Side-chain chemistry of a minibinder against a Selenomonas immunity protein

The site on this target, an Immunity protein 40 domain-containing protein from Selenomonas, posed a mixed chemical problem. Acidic side chains lay among aromatic and aliphatic ones on a set of strands and their flanking loops, so a binder had to cover greasy surface without leaving charged groups or backbone unpartnered.

Target sequence, possibly a single domain of the protein: MDSKAIVPMEMLEKSISLKSIGFNELAWYGKDAIKAIEYLSNNGTLILGGDVYIISEQRIKLTYDSWYYIPTENRTHQENIDAAKEKAISYIQHFIRKNGNDYLYSIIF

Starting design, a 73-residue helical minibinder: MTEEEVKREVRDAFKELGMEADLEDFDSIDMKKEPKKSAGLEHRAARYLLKYKYYLGGSEEDYERAVRIPAFQ

Backbone model:
Amino acid sequence: MDSKAIVPMEMLEKSISLKSIGFNELAWYGKDAIKAIEYLSNNGTLILGGDVYIISEQRIKLTYDSWYYIPTENRTHQENIDAAKEKAISYIQHFIRKNGNDYLYSIIF
Amino acid sequence: MTEEEVKREVRDAFKELGMEADLEDFDSIDMKKEPKKSAGLEHRAARYLLKYKYYLGGSEEDYERAVRIPAFQ
């Protein structure tokens, strides 16, 4: 699913395309990524995870840091959405605290 | 799952999903020497199989394939 089709224009304007490294994905700096996660989850989107990138030497590079969420049958759909939201936000907040604000985050849904 | 089984599963997923850049990256690494890169690409493959299951018309088989890949427990 193309992220451009779901996010509001204001979030799209803050995104960075990953097309230069062959990915049909968008990424955001941490504070904007958290806002996108809140918007998507509050609008009923189940977030399956995300990947972390950095721009180095004018090139976007995958860092191979990531998070994922596996929906479970023990939870309702809304409970899975909420748990996925909490995992994504917690991951990014922790990553920022540990590594700083210079990283980009893709969001998989 | 053995290392070879994980390799096969991840490569098959990237091929089926048309993720050529990821497949090229995965084929260039040594899983034992670069475990962080391997885990990152395994997670990418698994998440996109889940995306296929939940958003792109996939099946329970895609879910089962995904959960086998990130099995570190």

All structures and binding outcomes here were computed, and none was checked by experiment. The binder's third helix supplied most of the modelled interface, with the second and fourth helices on its flanks. Each mutant was built on the current lead, initially the starting design, and compared with it.

His43→Phe/Val67→Ala: a much worse binder, as predicted. On the third helix, His43 had hydrogen bonded to target Ser66 and rested against target Tyr68. Phenylalanine kept the ring contact but had no polar group for the serine. On the fourth helix, alanine fell short of target Ile70, which valine had touched. Either loss could have mattered, and the pair was dropped.

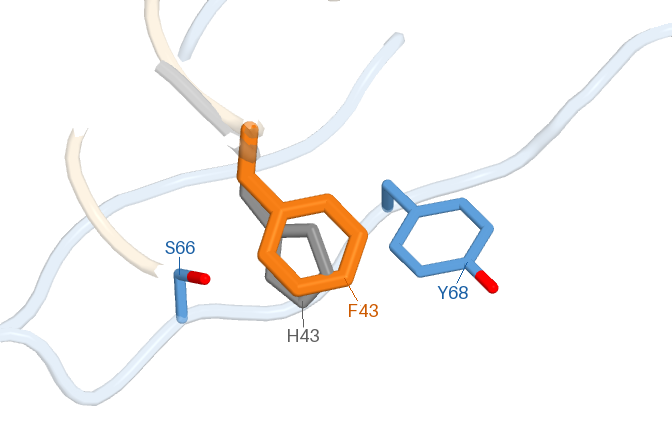
His43→Phe beside target Ser66 and Tyr68, with the old side chain in gray, the new one in orange and target residues in blue. The close-ups each come from a single predicted structure, whose polar contacts are dashed; the description keeps to bonds found in a majority of the models.

Asp25→Asn/Leu50→Arg appeared to impair predicted binding severely. The binder's Asp25, on the second helix, had hydrogen bonded to and packed against target Tyr64, whereas asparagine only grazed target Phe23. Arginine at 50, on the third helix, gave up most of leucine's contact with target Leu48. A charged group probably suited that nonpolar spot poorly, though the two changes were not separated.

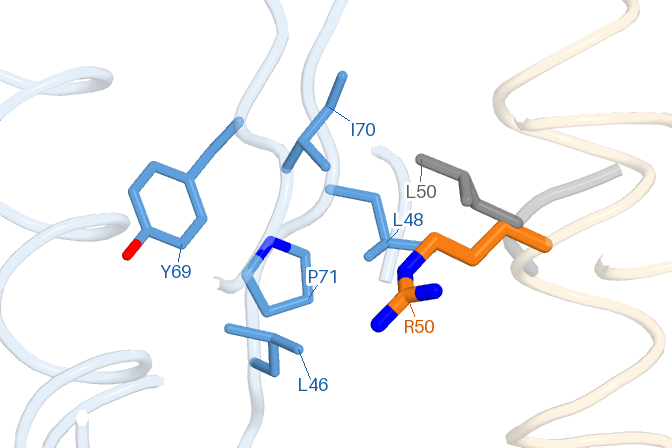
Leu50→Arg near target Leu46, Leu48, Ile70 and Pro71.

The computed outcome of Tyr54→Arg was a strongly destabilized complex. The tyrosine, late in the third helix, had lain against target Pro71. Arginine moved to target Leu46, and the neighboring binder Tyr55 lost both its hydrogen bond to that residue's backbone and its contact with target Leu48. A flat ring on proline seemed to hold this end of the helix better than a flexible cation did.

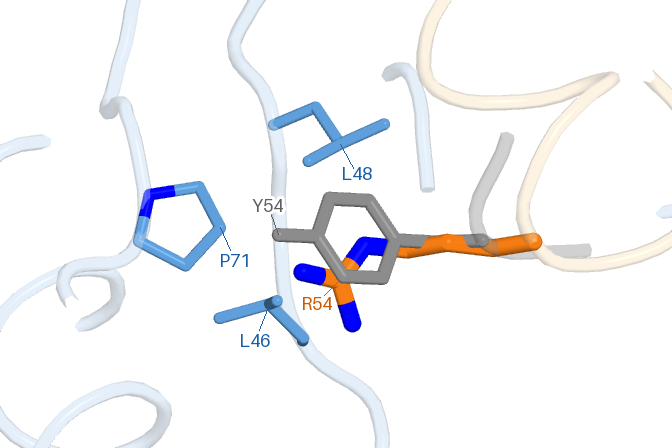
Tyr54→Arg with target Leu46, Leu48 and Pro71.

Taken as a pair, Leu41→Met/Leu50→Phe appeared to disfavor binding heavily in the model. Methionine covered target Tyr64 as leucine had, and phenylalanine reached target Pro71 as well as Leu48. However, binder Tyr54 came off that proline, and binder Tyr55 lost its hydrogen bond to the target backbone. The larger ring may have crowded its neighbors, although the methionine could not be cleared of blame.

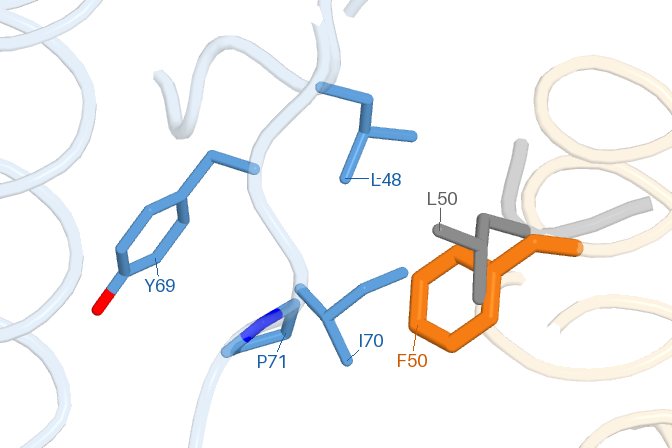
Leu50→Phe among target Leu48, Tyr69, Ile70 and Pro71.

With Ala21→Glu, binding to the target dropped sharply, per the model. Both side chains sat on the second helix against target Gly22 and Phe23, but in the mutant the binder's Asp25 lost its hold on target Tyr64. The contacts at position 21 itself did not explain the drop.

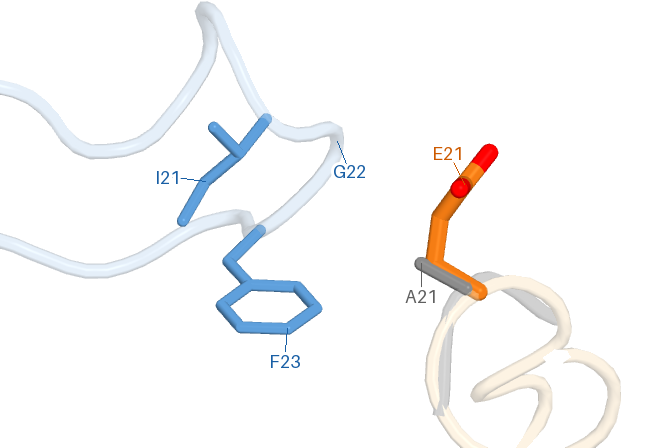
Ala21→Glu next to target Ile21, Gly22 and Phe23.

Arg44→Gln gave a far worse predicted binder. From the middle of the third helix, arginine had formed salt bridges with target Glu25 and Asp51, hydrogen bonded to target Tyr53 and packed against target Phe23. The shorter, neutral glutamine merely brushed target Asp51 and Leu62, and the binder's Asp22 and Asp25 also lost their contacts. This acidic patch apparently needed both the charge and the reach of arginine.

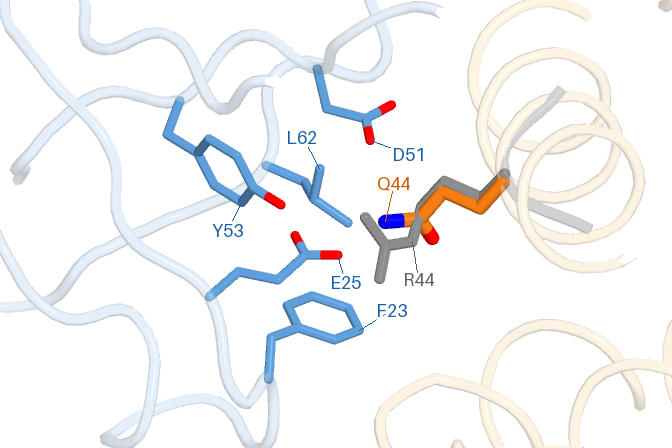
Arg44→Gln facing target Phe23, Glu25, Asp51 and Tyr53.

Leu56→Arg/Tyr63→His appeared to weaken predicted binding greatly. The binder's Leu56, in a loop, had only skimmed target Met1, while its Tyr63, on the fourth helix, had packed on target Ile70 and hydrogen bonded to the backbone of target Pro71. The mutant could not be placed reliably on the target. Histidine's shorter reach was a plausible cause, but neither change was tested alone.

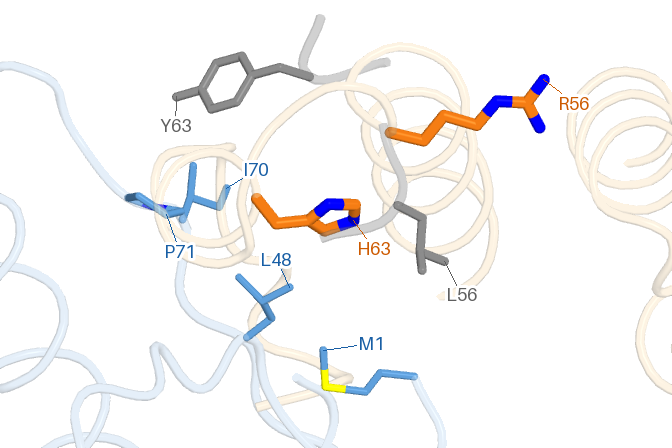
Leu56→Arg/Tyr63→His overlaid on the lead's pose, with target Met1, Leu48, Ile70 and Pro71.

Gly40→Val was computed to destabilize the complex markedly. Glycine, on the third helix, had made only glancing contact with target Tyr64. Valine pressed against target Tyr64, Asp65 and Ser66, while binder Asp25, Lys36 and Leu41 all stopped packing on that tyrosine. The branched side chain seemed to act as a wedge, costing more than it added.

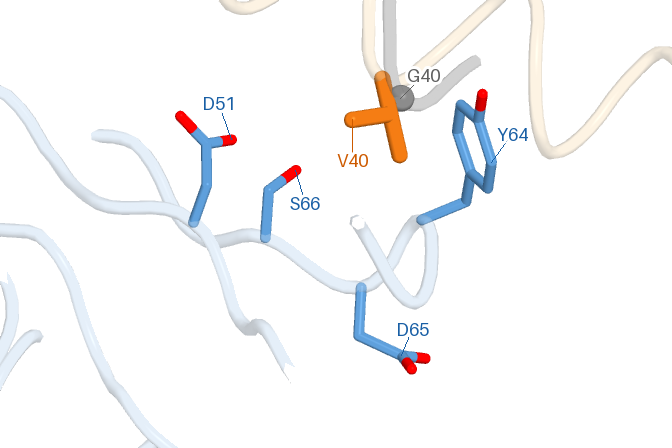
Gly40→Val beside target Tyr64, Asp65 and Ser66.

Together, Arg44→Ala/Leu56→Ile appeared to disfavor modelled binding strongly. No dependable binding mode emerged. Alanine could offer nothing to target Glu25, Asp51 or Tyr53, whereas isoleucine was a mild swap at the edge near target Met1. The glutamine result made the missing arginine the likelier cause, without proving it.

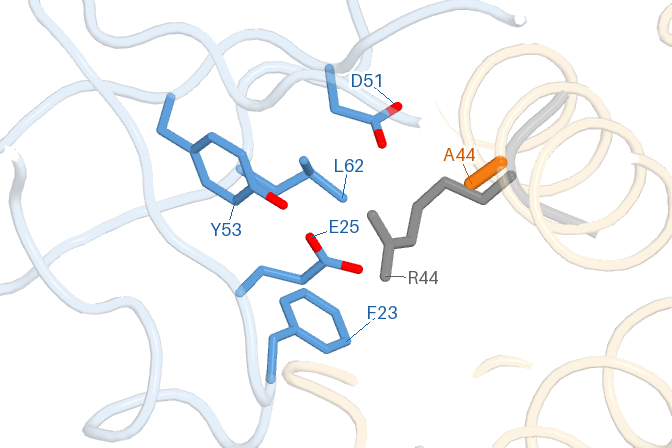
Arg44→Ala with target Phe23, Glu25, Asp51 and Tyr53.

On trying Leu50→Ile, predicted binding fell steeply. Leucine had nestled against target Leu48, and its isomer left the binder without a credible position on the target. Since both are hydrophobic, shape was the probable issue: isoleucine branches next to the backbone, which alters its reach and suits a helix less well. With no trustworthy new contacts, this remained a guess.

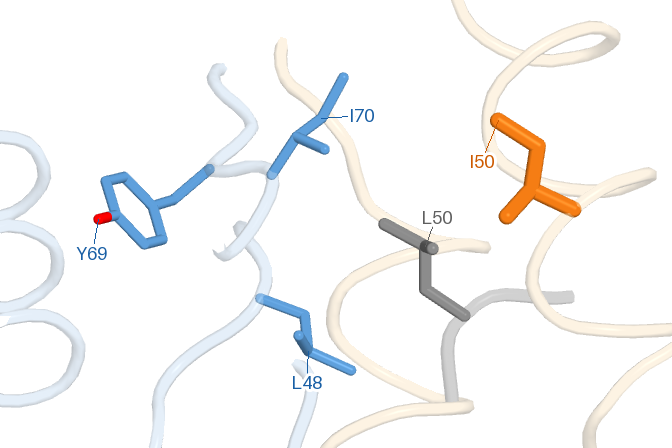
Leu50→Ile overlaid on the lead's pose, near target Leu48, Tyr69 and Ile70.

His43→Glu: a much poorer binder by prediction. The histidine had engaged target Ser66 and Tyr68, and the mutant's placement was too uncertain to interpret. Glutamate cannot donate a hydrogen bond, and it brought negative charge toward a surface already carrying target Asp51 and Asp65. Either property could have been responsible.

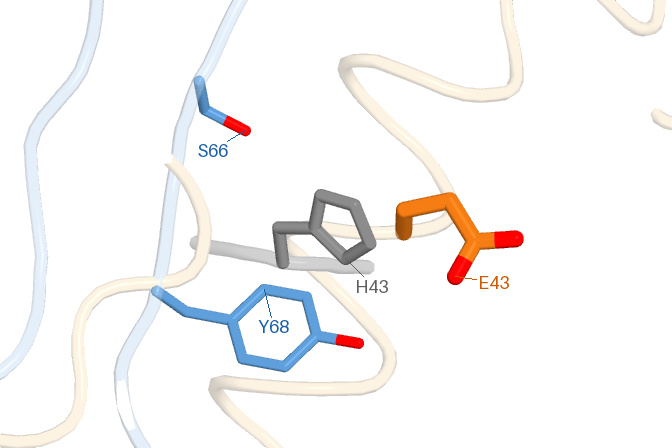
His43→Glu overlaid on the lead's pose, with target Ser66 and Tyr68.

Arg47→Phe appeared to damage computed binding badly. At the center of the third helix, arginine had stretched across target Leu48, Gly49, Gly50, Tyr68 and Ile108, forming a salt bridge with target Asp51 and a hydrogen bond to the backbone of target Trp67. The mutant found no convincing fit. A rigid nonpolar ring could satisfy neither polar partner, which suggested that this groove needed a flexible chain with a positive tip.

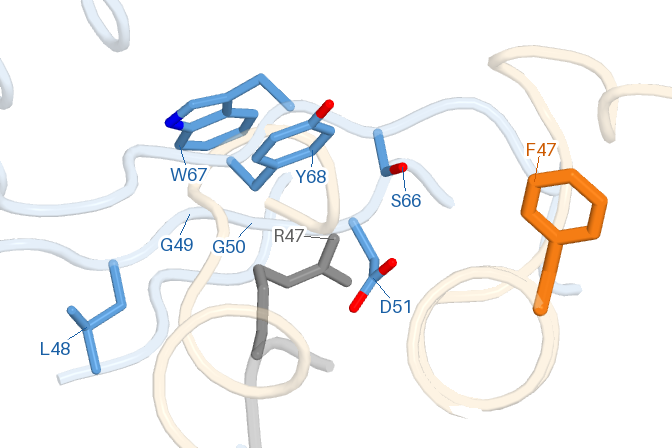
Arg47→Phe overlaid on the lead's pose, among target Gly49, Gly50, Asp51, Trp67 and Tyr68.

The predicted outcome of Pro70→Leu was a more stable complex. On the fourth helix, proline had touched target Tyr68, and leucine extended that contact to target Ile70. The binder's Lys51 also gained contact with target Ile108, while its Val67 left target Ile70. Leucine probably covered this hydrophobic patch more fully, and it restored a backbone NH that may have steadied the helix. This mutant became the current lead.

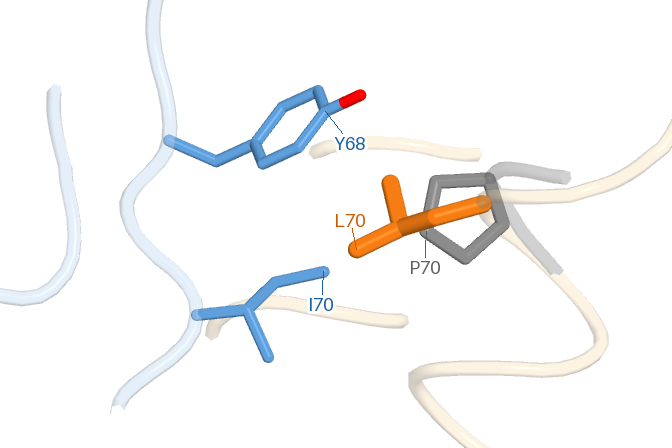
Pro70→Leu against target Tyr68 and Ile70.

Taken on its own in the new lead, Ala21→Glu appeared binding-neutral in the model. Glutamate again lay against target Gly22 and Phe23, but this time binder Asp25 kept its contacts with target Tyr64. The earlier penalty therefore seemed to depend on the rest of the design, or to reflect uncertainty in the prediction. The change was not kept.

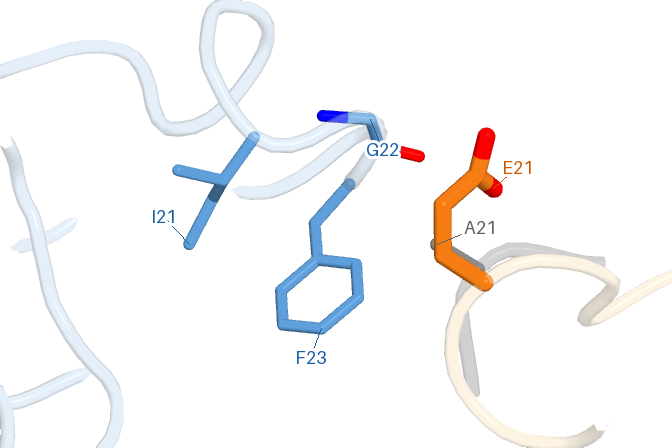
Ala21→Glu in the Leu70 design, with target Ile21, Gly22 and Phe23.

With His43→Arg/Arg47→Lys, binding to the target rose, per the model. Arginine at 43 kept histidine's contacts with target Ser66 and Tyr68 and added a hydrogen bond to the backbone of target Tyr64. Lysine at 47 no longer touched target Leu48, but it preserved the salt bridge to target Asp51 and the bond to the target's Trp67 backbone, and gained hydrogen bonds to target Ser66 and the Gly50 backbone. Binder Arg44 also picked up target Leu62.

The compact lysine tip may have fitted the ring of acceptors in the groove, while the long arginine reached a further one outside it. Neither change was tried separately, so the credit went to the pair, and both were carried into the current lead.

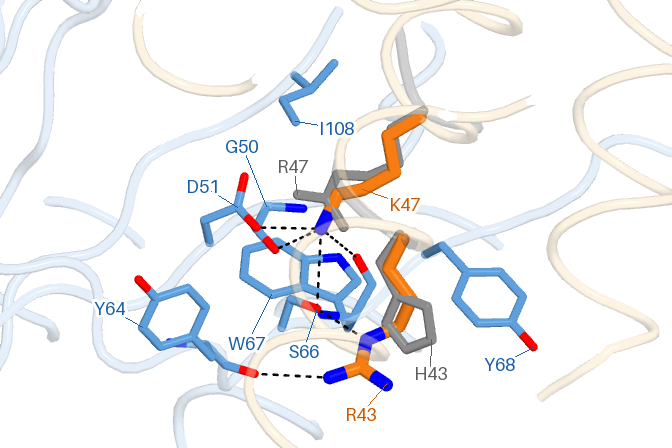
His43→Arg/Arg47→Lys with target Gly50, Asp51, Tyr64, Ser66, Trp67 and Tyr68.

Glu42→Ala: essentially no change in predicted binding. Although it sat on the main binding helix, neither side chain made lasting contact with the target. Removing a negative charge away from the interface apparently mattered little, and the lead kept its glutamate.

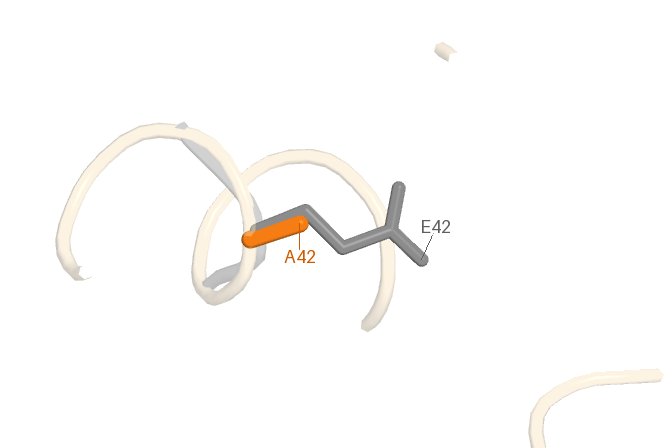
Glu42→Ala, with no target residue near enough to be drawn.

Lys36→Tyr/Tyr48→His appeared to have little effect on modelled binding. At the start of the third helix, tyrosine still packed on target Tyr64 and replaced lysine's salt bridge to target Asp65 with a hydrogen bond. Histidine at 48 stayed on target Ile108 but lost contact with target Glu25, and binder Lys47 lost its bond to the target's Trp67 backbone. Both changes may have been tolerated, or their effects may have cancelled. Neither was adopted.

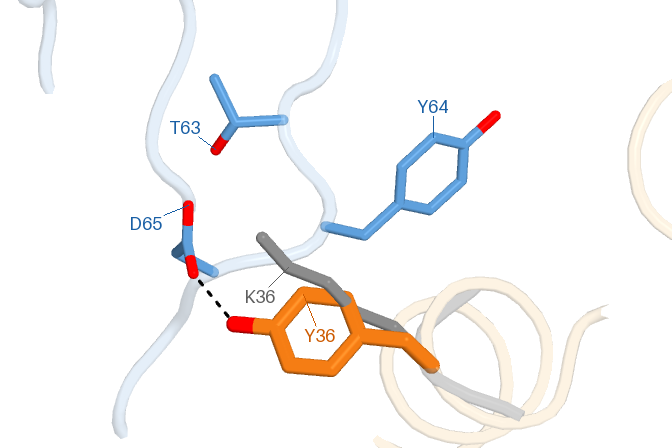
Lys36→Tyr beside target Thr63, Tyr64 and Asp65.

Gly40→Ser left the computed stability of the complex about the same. Serine packed against target Tyr64 without displacing the binder residues around that ring. Binder Arg43 traded its bond to the target's Tyr64 backbone for one to the Ser66 backbone, and binder Lys47 lost target Ser66 while regaining Leu48. There seemed to be room for a small side chain, although valine had been tested in a different lead. Glycine was retained.

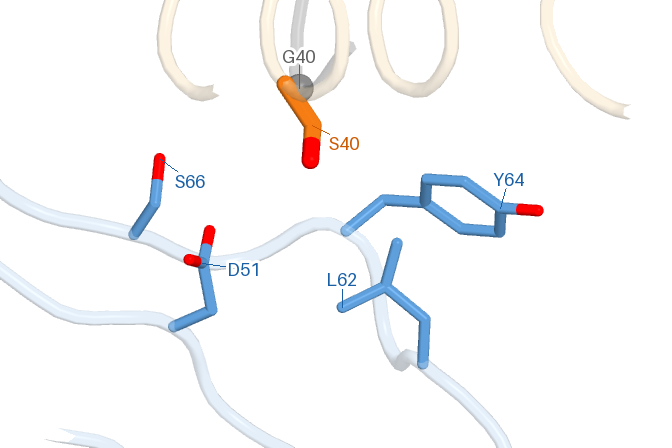
Gly40→Ser near target Asp51, Leu62, Tyr64 and Ser66.

The best design overall carried His43→Arg/Arg47→Lys/Pro70→Leu. It was predicted to bind far better than the starting design, and its interface was modelled with confidence.

Final sequence: MTEEEVKREVRDAFKELGMEADLEDFDSIDMKKEPKKSAGLERRAAKYLLKYKYYLGGSEEDYERAVRILAFQ

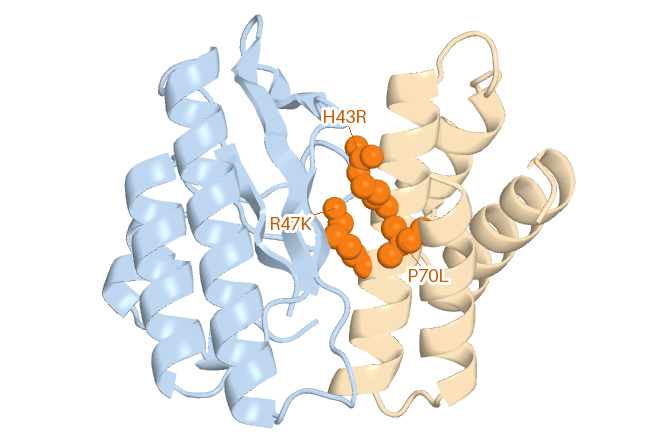
The whole final complex, with the target in pale blue, the binder in pale orange and the side chains that differ from the start as orange spheres.

The predictions favored a binder with a positively charged, hydrogen-bond-donating center. Binder position 44 called for arginine to span target Glu25, Asp51 and Tyr53. Position 47 needed a flexible cation for target Asp51 and the nearby backbone, and lysine there did best in combination with arginine at 43, facing target Ser66 and Tyr68.

Around that center, the models preferred well-fitted nonpolar contacts: binder Leu50 on target Leu48, Tyr54 on target Pro71, and Leu70 on target Tyr68 and Ile70. Binder Tyr55 and Tyr63 combined packing with hydrogen bonds to the target backbone, and binder Asp25 held target Tyr64, though none of these was tested alone. Position 40 was best kept small, while position 42 tolerated alanine. The choices to avoid, by prediction, were loss of the positive charge at 44 or 47, an acid at 43, arginine at 54, branched bulk at 40 and departures from leucine at 50, even to its isomer.